Biochemist: The target is the RRM domain of Multiple RNA-binding domain-containing protein 1 from Kluyveromyces lactis: VSIFIKNLNFSTTSQQLTEKFKPFNGFVVAQVKTKPDPKQPGKTLSMGFGFAEFKTKEQANAVISAMEGTILDGHKLQLKLSHR

The starting binder is an antibody Fv: VH: QVQLPESGPRLVKPSETLSLTCSVSGESISSNVPIWTWIRQHPGKGLEWIGNILANGFTDYSPSLKTRLTISIDTSKNQFYLRLNSATAADTAVYYCARADIELASIGHVHQIIDVWGQGTTVTVSS VL: DIVMTQSPLSLPVTPGEPASISCRSSQSHLYSDGKIYVDWYLQKPGQSPQLLIYLTSNRASGVPDRFSGSGSGTYFTLKISRVEAEDVGVYYCMQDGPNSATFGQGTKVEIK

Where do they meet?

Structural biologist: Mainly on the target's sheet, where CDR-H3 covers Phe4, Phe49 and Phe51 and pairs acidic side chains with Lys6 and Lys80. CDR-H1 and CDR-H2 meet the regions around Phe10 and Met47. Target residues have no prefix, while H: and L: mark the binder's heavy and light chains, each numbered sequentially. All structures and outcomes here are computed, with no experiment behind them.

Biochemist: What does the first round, lysine in place of H:Ser31 and tryptophan in place of H:Leu104, do?

Structural biologist: H:Ser31 grazes Asn7, and H:Leu104 rests against Phe4, Phe51 and Ser82. The pair is predicted to be damaging. No reliable pose emerges, so crowding by the bulky tryptophan is only a guess.

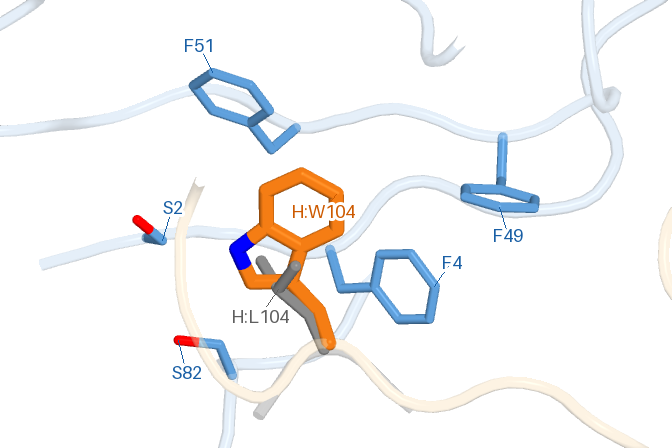
Tryptophan (orange) in place of H:Leu104 (gray), with target residues including Phe4, Phe51 and Ser82 in blue. These views use one predicted model apiece and draw its polar contacts as dashes; some don't hold up in repeat predictions, and the text doesn't count them.

Biochemist: And methionine in place of both H:Leu104 and H:Ile107?

Structural biologist: Both original residues touch Phe51. Predicted affinity is about unchanged, so the starting design remains the running best. The flexible, nonpolar methionines preserve the packing, which may explain why they fit. H:Met107 also reaches Glu53, and H:Glu103 and the H:Met104 backbone hydrogen-bond to His83, without evident benefit.

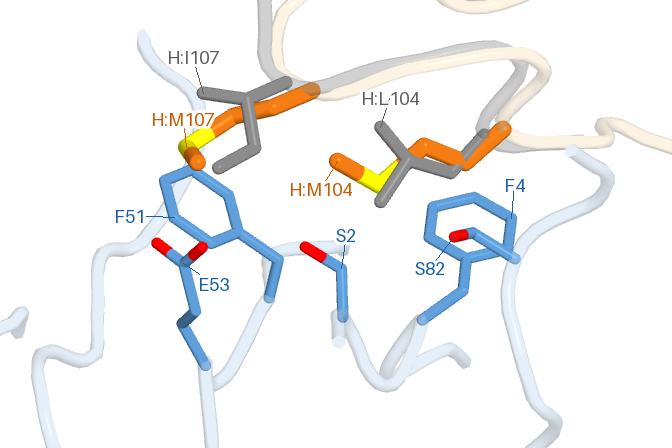
Methionine in place of H:Leu104 and H:Ile107, near Phe4, Phe51, Glu53 and Ser82.

Biochemist: How about proline in place of H:Leu54, with phenylalanine in place of L:Tyr37?

Structural biologist: H:Leu54 lies against Met47, while L:Tyr37 has no consistent contact. Predicted affinity decreases. The complex is too uncertain to read, though proline might distort CDR-H2 by restricting its backbone.

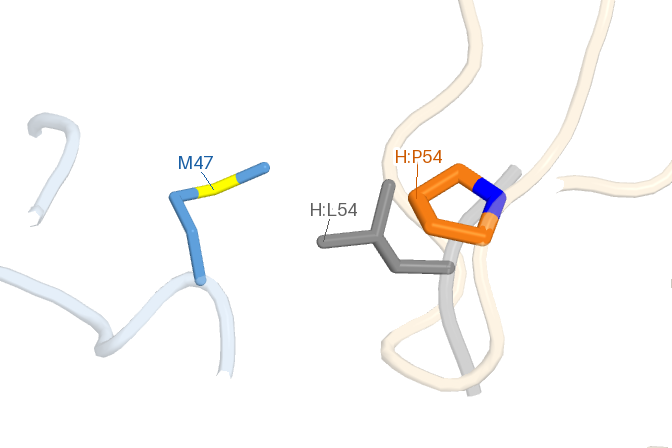
Proline in place of H:Leu54, beside Met47.

Biochemist: What about serine in place of H:Asn32 and leucine in place of H:Ile102?

Structural biologist: H:Asn32 hydrogen-bonds to the Leu8 backbone and touches Phe10. H:Ile102 contacts Phe4, Phe49 and Lys6. Predicted affinity increases, making this the running best. H:Leu102 keeps both rings and a backbone hydrogen bond to Lys6, but H:Ser32 only brushes Asn7, Phe10 and His75, and packing against Lys6 and Lys80 is lost. These contacts don't explain the gain.

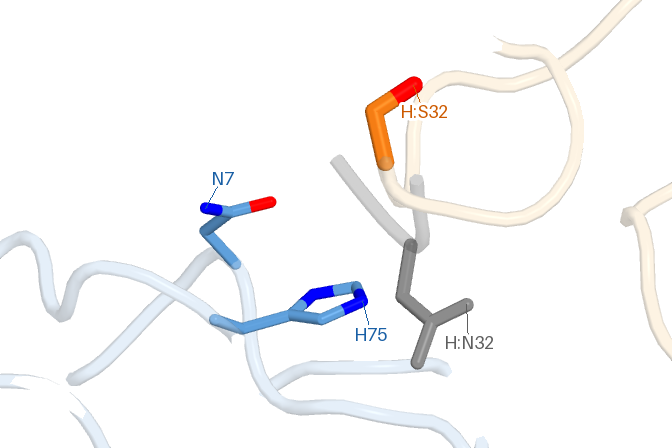
Serine in place of H:Asn32, near Asn7 and His75, with the old binder overlaid on the new pose.

Biochemist: And isoleucine in place of H:Ala105, plus proline in place of H:Ile107?

Structural biologist: In the running best, H:Ala105 just reaches His83, and H:Ile107 has no stable contact. The round is predicted to be advantageous, and both swaps carry forward. H:Ile105 now leans on His83 and H:Pro107 on Phe51. Better nonpolar coverage of those rings may help, as may a stiffer loop, but the contributions can't be separated.

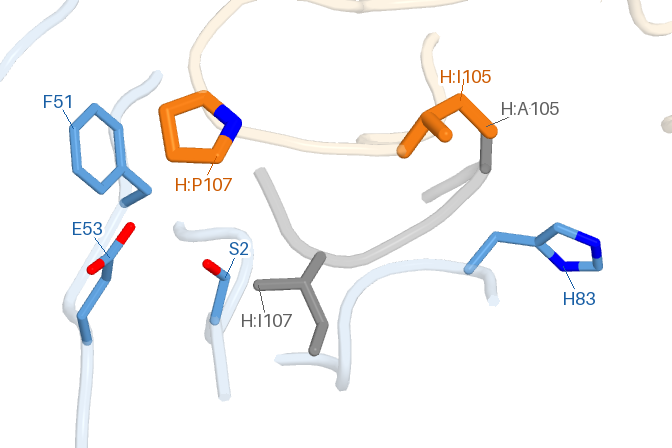
Isoleucine in place of H:Ala105 and proline in place of H:Ile107, near His83 and Phe51, with the old binder overlaid on the new pose.

Biochemist: What happens with leucine in place of H:Ser32?

Structural biologist: By now the serine nestles against Phe10 and Gly48, hydrogen-bonding to the backbones of Leu8 and Gly48. This swap is predicted to be damaging. Leucine contacts His75 instead, while H:Phe58 picks up Pro38. Larger and lacking a hydroxyl, leucine probably can't use that small polar niche.

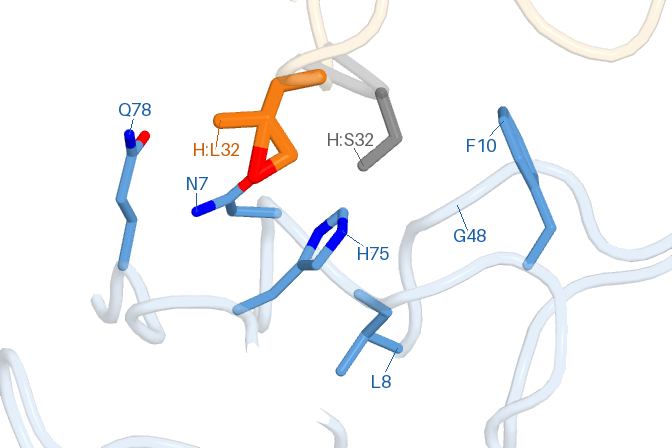
Leucine in place of H:Ser32, with Leu8, Phe10, Gly48 and His75.

Biochemist: Next door, what about isoleucine in place of H:Val33?

Structural biologist: The valine sits against Asn7. Isoleucine is predicted to be tolerated, with no real gain, so valine stays. The contact is the same, suggesting that the extra carbon finds little to do.

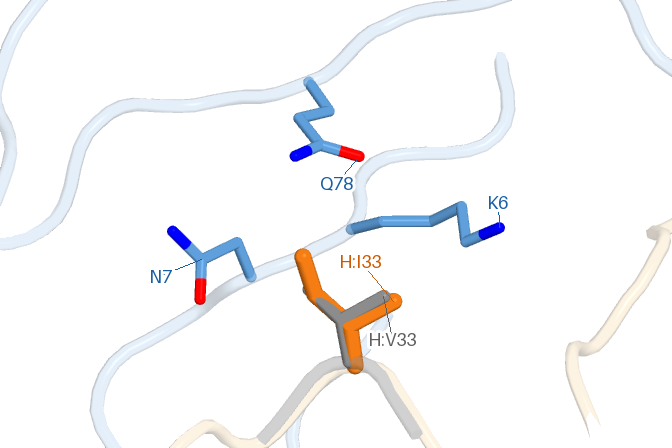
Isoleucine in place of H:Val33, near Lys6, Asn7 and Gln78.

Biochemist: And lysine in place of H:Leu104?

Structural biologist: The leucine contacts Phe4 and Ser82 and shares a backbone hydrogen bond with His83. Predicted affinity decreases sharply. Lysine keeps those contacts and H:Val110 gains Phe4, but H:Pro107 loses Phe51. The likely cost is burying a positive charge on an aromatic surface already flanked by target lysines.

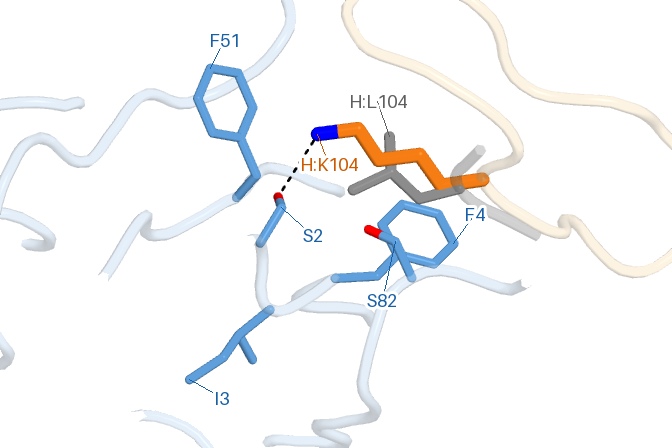
Lysine in place of H:Leu104, with Phe4, Phe51 and Ser82.

Biochemist: How do glycine in place of H:Ser31 and threonine in place of L:Asn58 fare?

Structural biologist: The old residues only skim Asn7 and His83, respectively. Predicted affinity increases, and both swaps join the running best. Their own contacts stay faint, but the H:Ser32 backbone now hydrogen-bonds to Asn7, H:Val33 reaches Lys6, and H:Leu54 reaches Phe10. Glycine may let CDR-H1 settle closer, though threonine could also contribute.

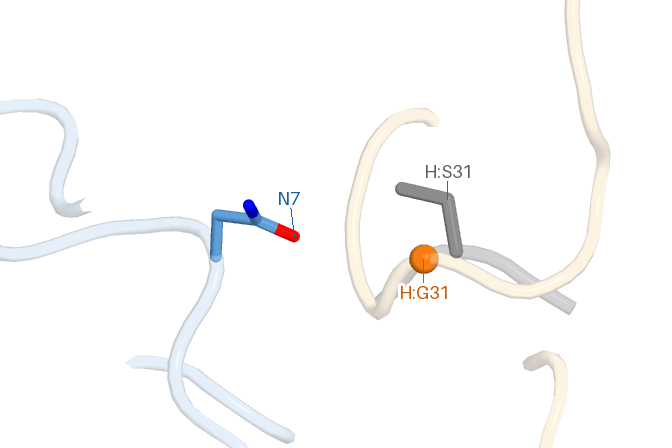
Glycine in place of H:Ser31, beside Asn7.

Biochemist: What of valine in place of H:Leu102, with isoleucine in place of H:Pro107?

Structural biologist: H:Leu102 covers Phe4 and Phe49, its backbone bonded to Lys6, and H:Pro107 covers Phe51. Together the swaps are predicted to be severely damaging. All those contacts survive, so they offer no explanation. Perhaps the shorter valine fills the space less well, or the loop loosens without proline.

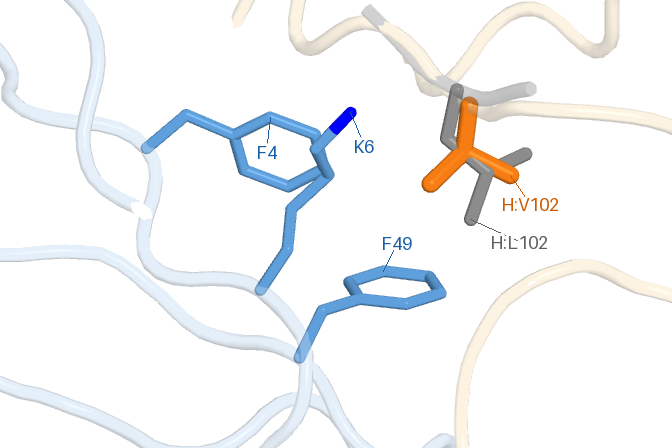
Valine in place of H:Leu102, with Phe4, Lys6 and Phe49.

Biochemist: And tyrosine in place of H:Asp60, plus aspartate in place of H:Glu103?

Structural biologist: H:Asp60 now hardly reaches Lys35, whereas H:Glu103 lies along Lys80 and forms a salt bridge with it. Predicted affinity decreases greatly. Aspartate keeps the bridge but loses the packing. Tyrosine hydrogen-bonds to Lys35 and contacts Met47, which H:Phe58 gives up. The shorter acid, a displaced H:Phe58 or the loss of a negative charge could each be responsible.

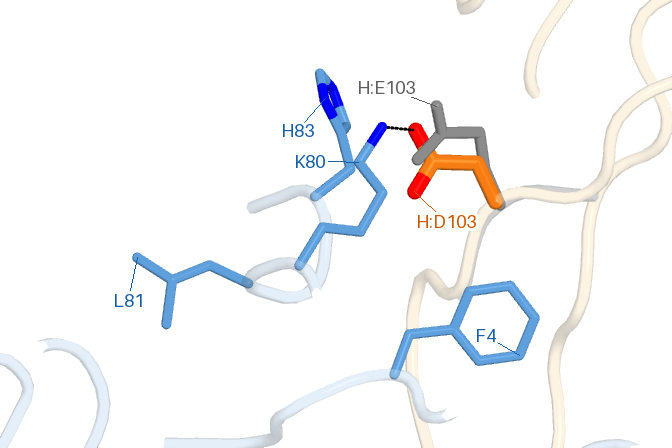
Aspartate in place of H:Glu103, near Phe4, Lys80 and His83.

Biochemist: What comes of histidine in place of H:Ser32 and isoleucine in place of H:Asn56?

Structural biologist: Both old side chains touch Phe10 and hydrogen-bond to target backbone, serine at Leu8 and Gly48, asparagine at Ser46. The combination is predicted to be damaging. Those bonds vanish: histidine merely grazes Asn7 and Gln78, and isoleucine keeps only Phe10. H:Val33 and H:Leu54 also lose contacts. A new backbone bond from H:Pro107 to Lys33 apparently can't replace the polar anchors.

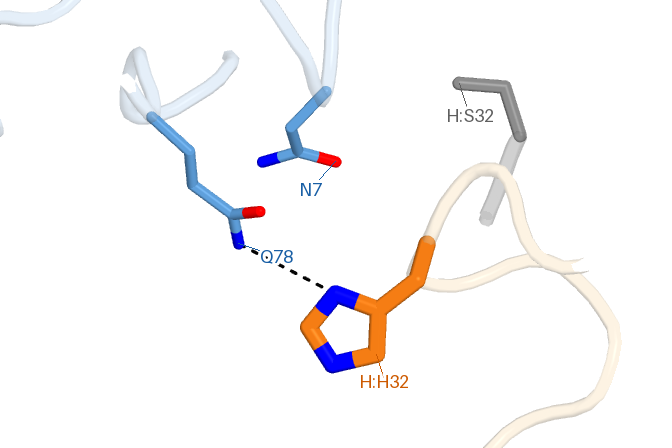
Histidine in place of H:Ser32, near Asn7 and Gln78, with the old binder overlaid on the new pose.

Biochemist: How about tyrosine in place of H:Pro34?

Structural biologist: The proline makes no lasting contact with the target. The swap is predicted to be advantageous and is kept. Tyrosine makes none either, but L:Asn99 and the L:Pro98 backbone gain hydrogen bonds to Lys35, while H:Ser32 loses its bond to Asn7 and H:Val33 leaves Lys6. The effect is presumably indirect, perhaps through how the loops sit.

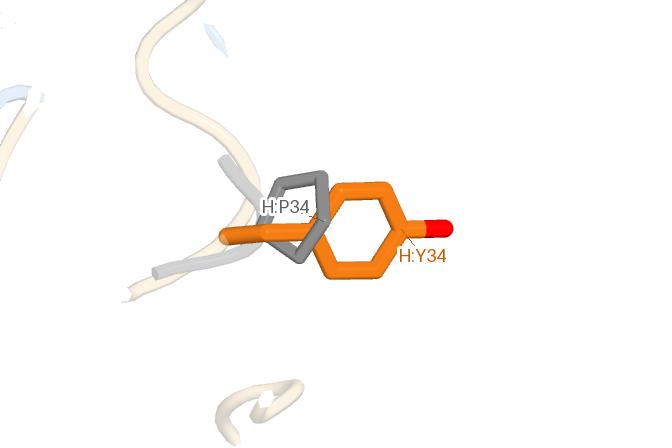
Tyrosine in place of H:Pro34, with no target residue near enough to show.

Biochemist: And leucine in place of H:Phe58, with glutamate in place of H:Asp101?

Structural biologist: H:Phe58 spans Lys35, Leu45 and Met47, and H:Asp101 forms a salt bridge with Lys6. Predicted affinity holds about level, so the running best stands. Glutamate keeps the bridge, and leucine keeps Lys35 and Leu45, which may be enough. H:Pro107 gains a backbone bond to Lys33, while H:Leu102 loses Phe4 and the light chain's bonds to Lys35 disappear.

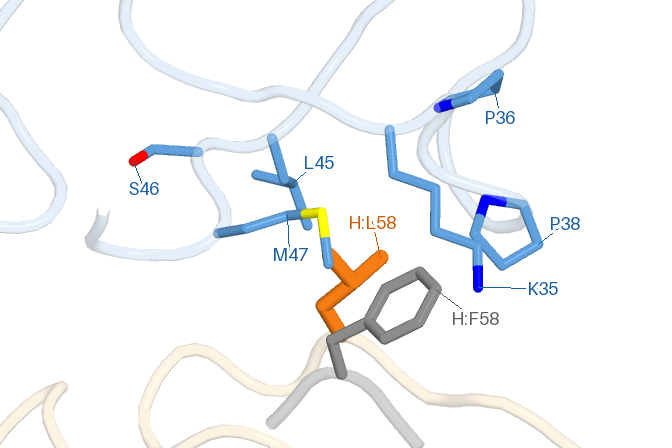
Leucine in place of H:Phe58, with Lys35, Leu45 and Met47.

Biochemist: What about histidine in place of H:Ile105 and leucine in place of L:Thr58?

Structural biologist: H:Ile105 presses against His83, which L:Thr58 touches lightly. Here predicted affinity decreases. Histidine shifts to Arg84, adding a backbone hydrogen bond. L:Leu58 and H:Glu103 engage His83, and H:Pro107 reaches Ser2, but L:Tyr37 loses its packing against His83. The earlier arrangement around that ring may be worth more than the new contacts.

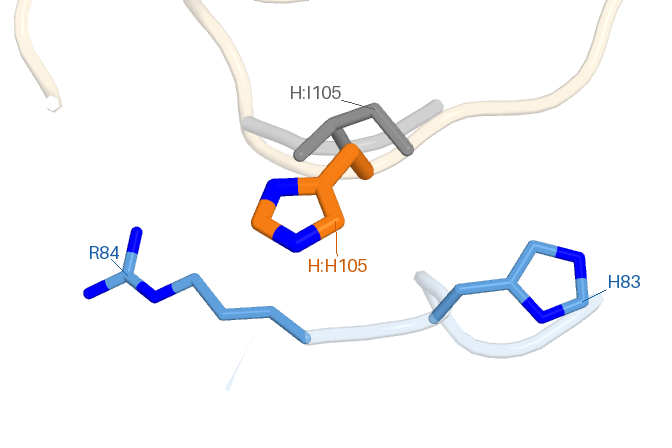
Histidine in place of H:Ile105, beside His83 and Arg84.

Biochemist: Which design comes out best overall?

Structural biologist: The one from the round that introduces H:Tyr34. It also carries H:Gly31, H:Ser32, H:Leu102, H:Ile105, H:Pro107 and L:Thr58. Its interface is confidently modelled, and its predicted affinity is far above the starting design's.

Its sequence is: VH: QVQLPESGPRLVKPSETLSLTCSVSGESISGSVYIWTWIRQHPGKGLEWIGNILANGFTDYSPSLKTRLTISIDTSKNQFYLRLNSATAADTAVYYCARADLELISPGHVHQIIDVWGQGTTVTVSS VL: DIVMTQSPLSLPVTPGEPASISCRSSQSHLYSDGKIYVDWYLQKPGQSPQLLIYLTSTRASGVPDRFSGSGSGTYFTLKISRVEAEDVGVYYCMQDGPNSATFGQGTKVEIK

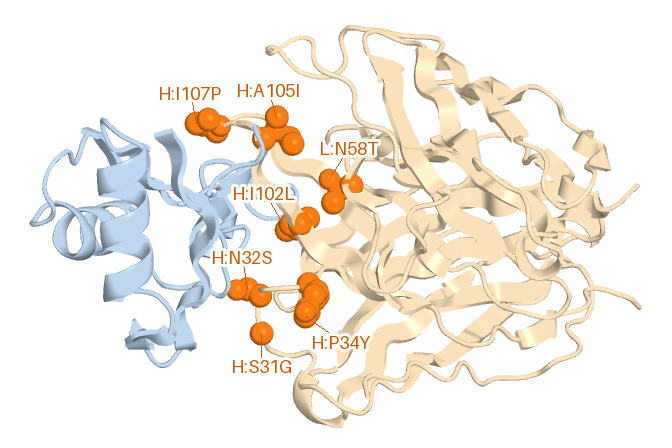
The final complex, with the target pale blue, the binder pale orange and side chains that differ from the start as orange spheres.

Biochemist: So what does this target want from a binder?

Structural biologist: The predictions favor nonpolar side chains over its aromatic sheet: H:Leu102, H:Leu104, H:Pro107 and H:Val110 on Phe4, Phe49 and Phe51, with H:Ile105, L:Tyr37 and L:Leu55 around His83. At the rim, they favor acids at H:101 and H:103 for Lys6 and Lys80, and compact polar residues, H:Ser32 and H:Asn56, for exposed target backbone. Hydrophobic H:Leu54 and H:Phe58 cover Met47, while CDR-L3 hydrogen-bonds to Lys35. Tyrosine at H:34 is favored even without a steady contact of its own.

The clearest things to avoid are a positive charge at H:104 and a bulky residue at H:32. Less certainly, because those swaps come in pairs, the predictions disfavor shortening H:Leu102 or H:Glu103, giving up H:Ile105 or H:Pro107, and putting proline at H:54 or tryptophan at H:104.